Antibody Fv variants against bacterial L-ectoine synthase

Target, L-ectoine synthase: MSVDRIAWSRVEDVPTIELKPGIEYSHRLITQEGQGSSFSFHITSIAAGFEHEARGDGEHESVLYCLHGGSTQTLPDGTVHEFRPGDAVYLPREHEYHHAVGPAGLVMAVSCTPSR

Starting Fv, numbered sequentially along each chain: VH: EVQLVESGGGLVQPGGSLRLSCAASGFSFVIHSMNWVRQAPGKGLEWVGEIKAQVKSYTTHYAESVKGRFTISRDDSKNSLYLQMNSLKTEDTAVYYCARYIYVVDYFGGVEFGLDPWGQGTTVTVSS VL: DIVMTQTPLSLSVTPGQPASISCKSSQSLVNQFGLTMLNWVLQKPGQSPQRLIYEASKRSSGVPDRFSGSGSGTDFTLKISRVEAEDVGVYYCMQLLGPPTFGQGTKLEIK

Backbone model:
Amino acid sequence: MSVDRIAWSRVEDVPTIELKPGIEYSHRLITQEGQGSSFSFHITSIAAGFEHEARGDGEHESVLYCLHGGSTQTLPDGTVHEFRPGDAVYLPREHEYHHAVGPAGLVMAVSCTPSR
Amino acid sequence: EVQLVESGGGLVQPGGSLRLSCAASGFSFVIHSMNWVRQAPGKGLEWVGEIKAQVKSYTTHYAESVKGRFTISRDDSKNSLYLQMNSLKTEDTAVYYCARYIYVVDYFGGVEFGLDPWGQGTTVTVSS
Amino acid sequence: DIVMTQTPLSLSVTPGQPASISCKSSQSLVNQFGLTMLNWVLQKPGQSPQRLIYEASKRSSGVPDRFSGSGSGTDFTLKISRVEAEDVGVYYCMQLLGPPTFGQGTKLEIK
Repeated sequence: MSVDRIAWSRVEDVPTIELKPGIEYSHRLITQEGQGSSFSFHITSIAAGFEHEARGDGEHESVLYCLHGGSTQTLPDGTVHEFRPGDAVYLPREHEYHHAVGPAGLVMAVSCTPSR
Repeated sequence: EVQLVESGGGLVQPGGSLRLSCAASGFSFVIHSMNWVRQAPGKGLEWVGEIKAQVKSYTTHYAESVKGRFTISRDDSKNSLYLQMNSLKTEDTAVYYCARYIYVVDYFGGVEFGLDPWGQGTTVTVSS
Repeated sequence: DIVMTQTPLSLSVTPGQPASISCKSSQSLVNQFGLTMLNWVLQKPGQSPQRLIYEASKRSSGVPDRFSGSGSGTDFTLKISRVEAEDVGVYYCMQLLGPPTFGQGTKLEIK
């Protein structure tokens, strides 16, 4: 793939990746493999009511941006934050929180660097 | 470094009581459910019980063999898990391990779950 | 309670040879999200248990690729393609669909 070219990607042109059947789906719009970019950009959909721990891998920092629905995030000190449409969350390489997807589900954009 | 360290084991007579502690470090204790698992001498592993995280209101669950006699509690400000054992029986003789429950999902499709890590264990001997 | 049954209970293997351990559950271990809630745990001599395999077939970090897990529903297998001396210990299957329960353990020894 070309690294030094402007590239367009449409969500309807990439496959729906079923990360967890019935629960989590991804559309990988910008990737290292596809565009040779230094960051990746994905659209992620998560089913209503799904809860999990989220943990950084020590390598990637990320930005989450809520498009639809919402969730709550409980931080290590016990404080709770809402993640609503229009909110952005910065995730450093090392992080941990509990994630609970609300009753309307969650659709978010996820960008990370270095790209995956 | 993620670590769990149990303490408080010892020798106790049947009908007695003992309190075990588990000190956690290197991870966000508040957001994780915690477990006790035991191993009688020469035997396999047996789950004792759990205490859920703050987000689940610290709800506890116990194996039938210990219900009514054992109580699990936690103090998130001290990163500590406890097991209060009352009305002890000889069959409660075992090494007691604390273990962290993880259920981690990343945004790229990774999933990881189980009991990880385990502490080094503390020995309880219930004997006349 | 979900009963976990392991066979064999003891296994003596010549170094470099394969080993296979079977685990059967009394009911399906597939949860509402389609995950198979089966882990394999290893307890080396004199050590505390450690997670080896999760979700029936996924290796924990640092676990050599000579270990492989397979199976679905109620029947599971752990295989070691070439047994090495450091593989000695007791292997447990464990379900996490309900309150955790363990198989009886399989003691692996080197001939």

All structures and binding effects described here are computed predictions, not measurements.

Round 1. Heavy-chain Ser28Val replaces a serine that rests against target Pro76 and hydrogen-bonds to target Glu96. Predicted affinity decreases sharply from that of the starting design, which remains the current lead. The variant cannot be placed reliably on the target, possibly because valine has no hydroxyl to offer the glutamate.

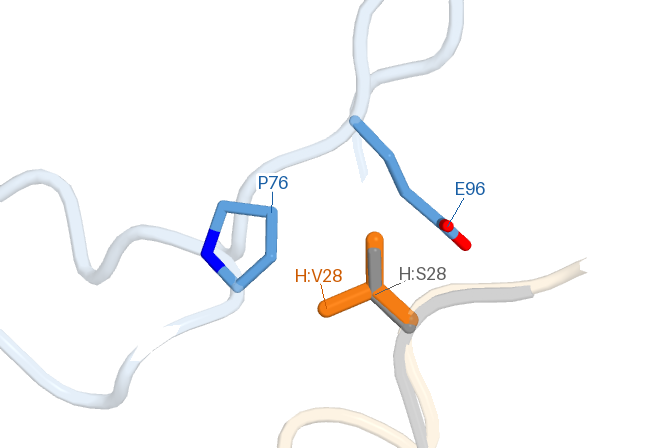
Heavy-chain Ser28Val overlaid on the earlier pose near target Pro76 and Glu96, with the old side chain gray, the new one orange and target residues blue. The close-ups each come from a single predicted structure, whose polar contacts are dashed; a bond that most other predictions lack is treated as absent in the text.

Round 2. Heavy-chain Glu112Gln + light-chain Phe33Ile changes a glutamate with no consistent target contact and a ring lying against target Ile23 and Phe50. The pair ranks far worse, and its binding geometry is uncertain. Lost aromatic packing is a plausible cause, but the two mutations are not tested separately.

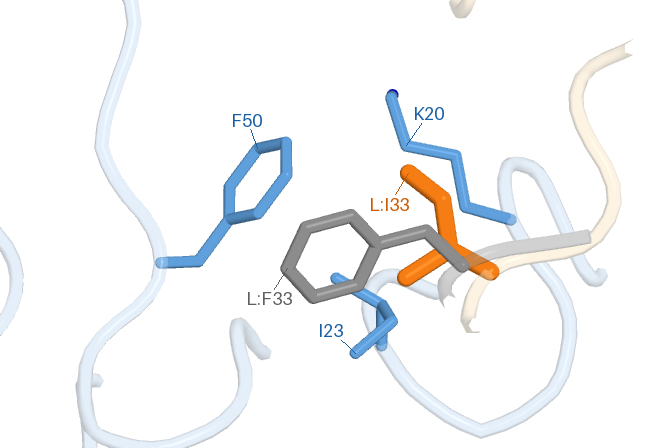
Light-chain Phe33Ile beside target Lys20, Ile23 and Phe50.

Round 3. Heavy-chain Ile31Ala shortens a side chain that touches target Glu96 and Tyr97. The result is a large predicted loss. No dependable pose emerges; alanine is probably too small to cover the same surface.

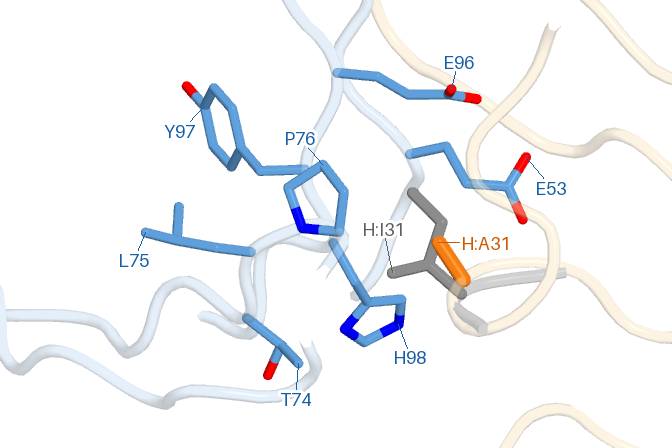
Heavy-chain Ile31Ala overlaid on the earlier pose near target Glu96 and Tyr97.

Round 4. Heavy-chain Tyr103Arg alters a CDR-H3 residue that packs against target Phe50 and His52 while its backbone hydrogen-bonds to target Glu53. The variant ranks better and becomes the current lead. Arginine keeps those contacts, while heavy-chain Ile31 gains target Thr74 and His98, and light-chain Phe33 gains target Gly49. A long, flexible side chain may preserve the packing while letting neighboring loops settle closer.

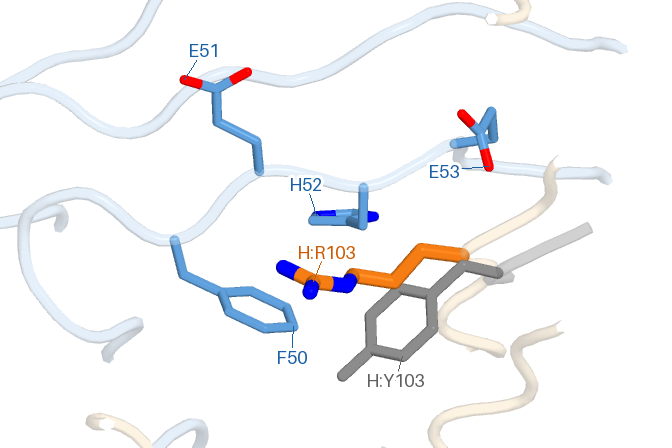
Heavy-chain Tyr103Arg with target Phe50, His52 and Glu53.

Round 5. Heavy-chain Val111Leu lengthens a residue touching target Lys20 and Phe50. Predicted affinity increases, and the mutation is kept. Leucine retains only the Lys20 contact, light-chain Leu35 loses that same lysine, and heavy-chain Tyr107 reaches target Val110. These mixed shifts do not clearly explain the gain.

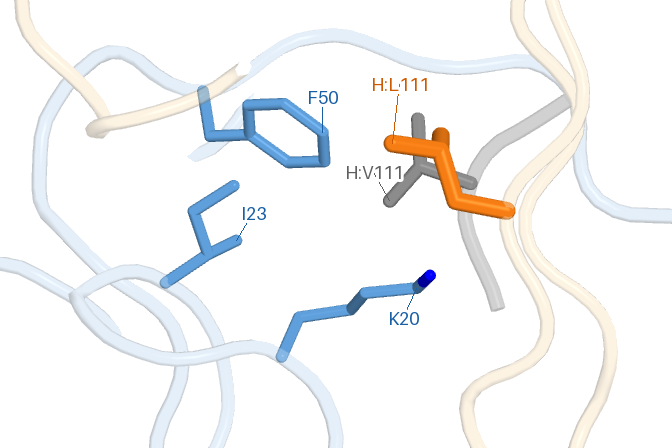
Heavy-chain Val111Leu near target Lys20, Ile23 and Phe50.

Round 6. Heavy-chain Gln54Phe replaces an amide that hydrogen-bonds to the backbone of target Gly78. This variant is expected to be a much weaker binder than the current lead. Its placement is unresolved, perhaps because the bulky ring fits poorly and cannot supply that bond.

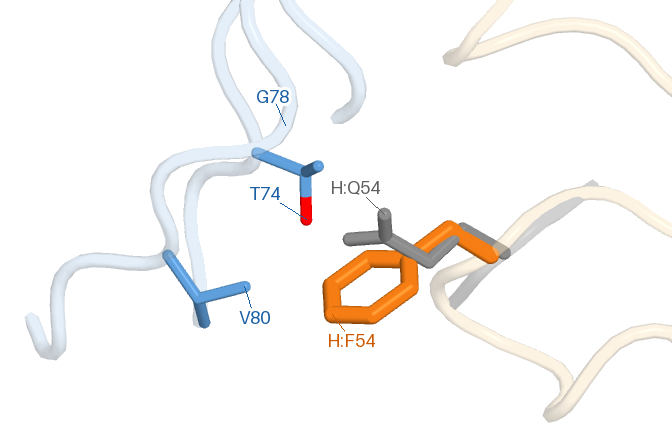
Heavy-chain Gln54Phe beside target Thr74, Gly78 and Val80.

Round 7. Heavy-chain Ile31Tyr + Phe108His changes two packing residues: the isoleucine meets target Glu53, Thr74, Glu96, Tyr97 and His98, and the phenylalanine meets target His60 and Arg116. The combination ranks far worse and yields no trustworthy pose. Tyrosine may crowd its site, or the smaller, more polar histidine may pack less well.

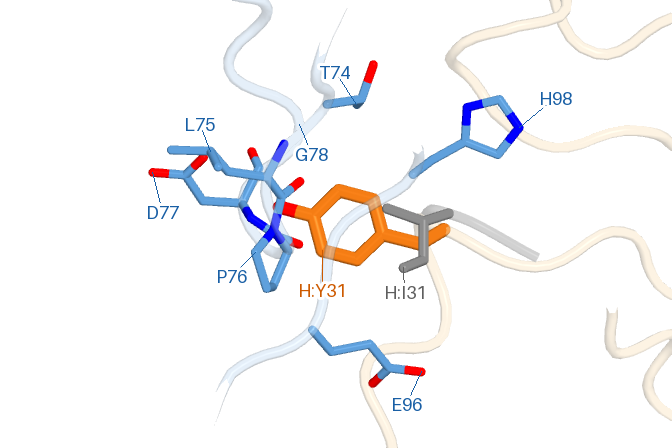
Heavy-chain Ile31Tyr overlaid on the earlier pose near target Thr74, Glu96 and His98.

Round 8. Heavy-chain Val104Arg puts a positive charge where valine leans on target Arg55. A large predicted loss follows. The two arginines now sit close together, heavy-chain Arg103 loses target Phe50 and His52, and heavy-chain Val105 also loses His52. Charge repulsion likely displaces this stretch of the loop.

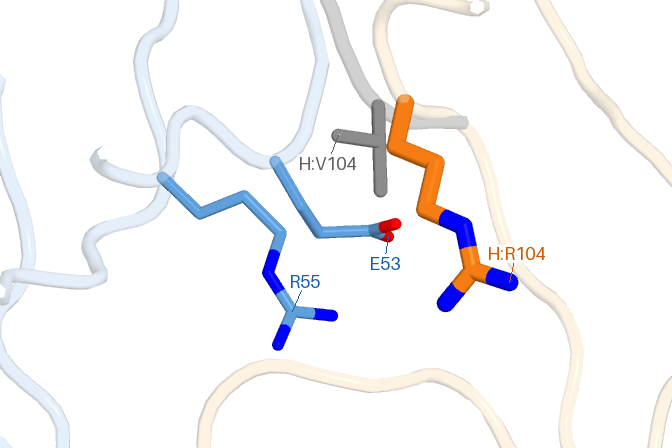
Heavy-chain Val104Arg with target Glu53 and Arg55.

Round 9. Heavy-chain Val30Ser + Arg103Met replaces a valine that grazes target Pro76 and Gly78, along with the arginine contacting target Phe50, His52 and Glu53. The pair gives a predicted gain, and both mutations are carried forward. Serine hydrogen-bonds to the Pro76 backbone, and methionine preserves the arginine's contacts. Among other shifts, heavy-chain Asp106 forms a salt bridge with target Arg116, and heavy-chain Gln54 loses its bond to target Gly78. The new polar contacts may help, though neither mutation can be credited alone.

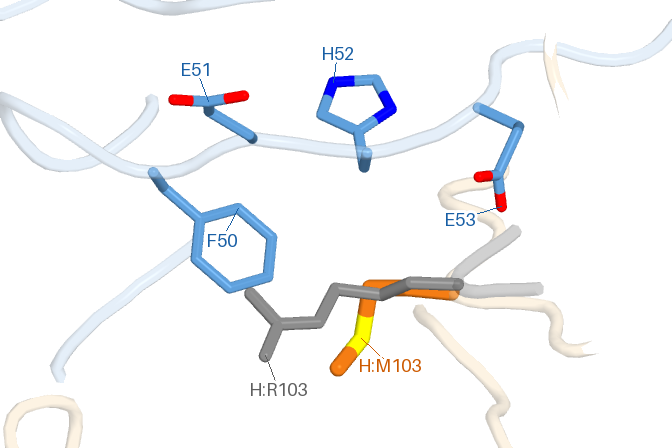
Heavy-chain Arg103Met beside target Phe50, His52 and Glu53.

Round 10. Heavy-chain His32Tyr + Tyr107Pro changes a histidine touching target Glu53 and an extensively engaged tyrosine, which packs against target Ile46, His52, Ala54, Leu64 and Met108 and hydrogen-bonds to target His42, Tyr97 and His99. Predicted affinity is about the same, so the current lead stays. Heavy-chain Tyr32 keeps Glu53 and adds packing and a hydrogen bond with target Glu96, whereas proline only brushes target Leu19, Glu24 and His42. One change may offset the other, but the contacts do not explain why losing so much costs so little.

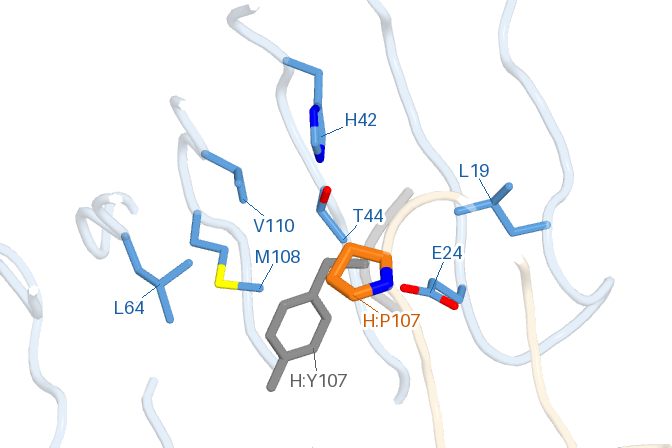
Heavy-chain Tyr107Pro among target Leu19, Glu24, His42, Leu64 and Met108.

Round 11. Heavy-chain Val105Trp enlarges a residue that touches target His52 and pairs backbone to backbone with target Glu53. It ranks level with the current lead and is not kept. Tryptophan adds contacts with target Leu19, Lys20 and Glu24, including a hydrogen bond to the last. The benefit may be cancelled as heavy-chain Asp106 loses its salt bridge and heavy-chain Phe108 loses a backbone hydrogen bond to target Arg28.

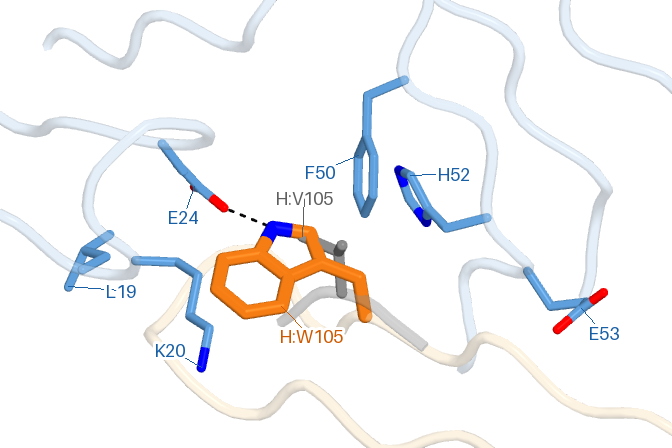
Heavy-chain Val105Trp with target Leu19, Lys20, Glu24 and His52.

Round 12. Heavy-chain His32Asn swaps the ring lying against target Glu53 for a small amide. Predicted affinity hardly moves, and histidine stays. Asparagine only skims Glu53, suggesting that this packing contributes little.

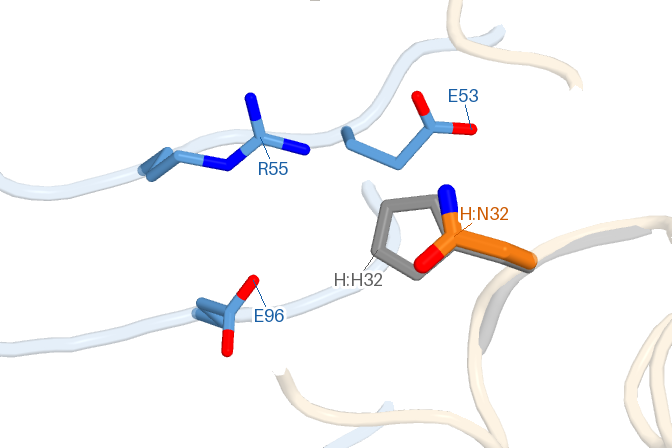
Heavy-chain His32Asn near target Glu53, Arg55 and Glu96.

Round 13. Heavy-chain Gly109Met adds a side chain where glycine just reaches target Leu19. The variant is expected to be a stronger binder and becomes the current lead. Methionine makes only glancing contact with target Leu19 and Arg116. Heavy-chain Tyr107 gains packing with target Thr44, while heavy-chain Asp106 approaches the like-charged target Asp57. The contacts offer no clear explanation, though a change in loop shape is possible.

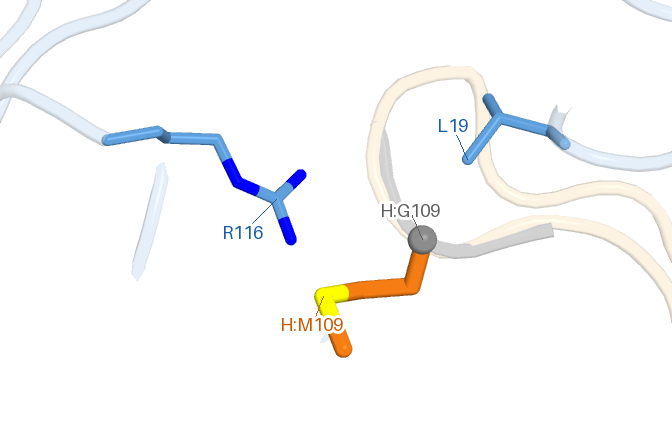
Heavy-chain Gly109Met beside target Leu19 and Arg116.

Round 14. Heavy-chain Met103Lys places a charge on the residue that lies against target Phe50 and His52 and bonds through its backbone to target Glu53. Predicted affinity decreases, so methionine stays. Lysine keeps Phe50 and the backbone bonds but loses His52, and heavy-chain Leu111 trades target Lys20 and Ile23 for Phe50. Its compact charged tip may suit the histidine ring less well than methionine or the flat groups of arginine and tyrosine.

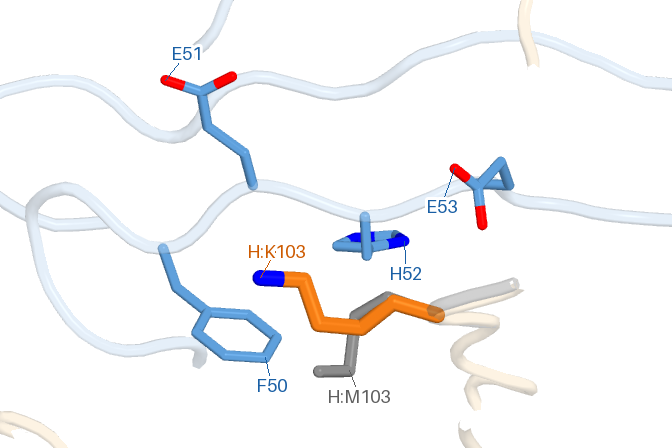
Heavy-chain Met103Lys with target Phe50, His52 and Glu53.

Round 15. Heavy-chain Ser30Trp replaces the serine bonded to the backbone of target Pro76. The variant ranks worse and is dropped. Tryptophan covers target Thr74, Leu75 and Pro76 without that bond. Heavy-chain Ser28 and Ile31 both lose Pro76, and heavy-chain His32 loses a hydrogen bond to target Glu96, suggesting that the large ring pushes its neighbors away.

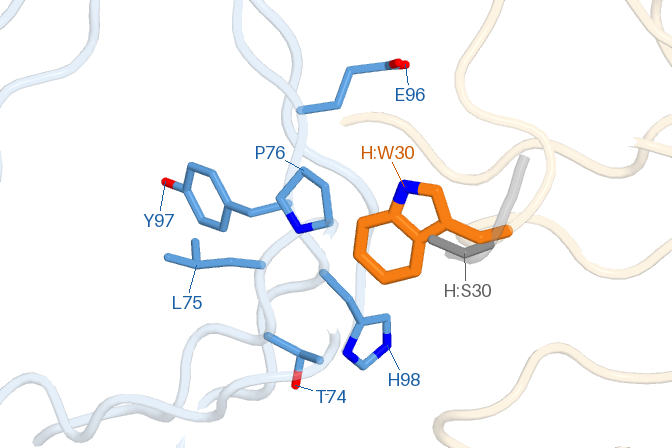
Heavy-chain Ser30Trp near target Thr74, Leu75 and Pro76.

The best design overall comes from round 13. It carries heavy-chain Val30Ser + Tyr103Met + Gly109Met + Val111Leu and ranks far better than the start.

Final Fv: VH: EVQLVESGGGLVQPGGSLRLSCAASGFSFSIHSMNWVRQAPGKGLEWVGEIKAQVKSYTTHYAESVKGRFTISRDDSKNSLYLQMNSLKTEDTAVYYCARYIMVVDYFMGLEFGLDPWGQGTTVTVSS VL: DIVMTQTPLSLSVTPGQPASISCKSSQSLVNQFGLTMLNWVLQKPGQSPQRLIYEASKRSSGVPDRFSGSGSGTDFTLKISRVEAEDVGVYYCMQLLGPPTFGQGTKLEIK

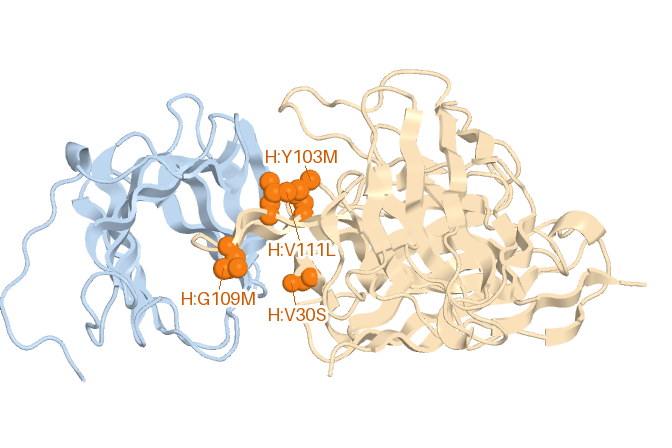
The final complex, with the target pale blue, the binder pale orange and side chains that differ from the start as orange spheres.

Against this target, the predictions favor a CDR-H3 whose backbone pairs with target Glu53 at heavy-chain positions 103 and 105. Methionine suits 103, covering both target Phe50 and His52, and uncharged valine suits heavy-chain 104 beside target Arg55. Heavy-chain Met109 and Leu111 are favored for less evident reasons. Heavy-chain Tyr107 makes extensive contacts but is not shown to be essential.

Around target Pro76 and Glu96, the predictions favor small hydroxyl-bearing residues at heavy-chain 28 and 30 and a medium-sized hydrophobic one at 31. They also support keeping polar heavy-chain Gln54 and aromatic light-chain Phe33, although the latter is changed only as part of a pair. Heavy-chain positions 32 and 105 tolerate the substitutions tried. The heavy-chain changes to avoid are valine at 28, bulky rings at 30 or 54, truncation at 31, lysine at 103 and a positive charge at 104.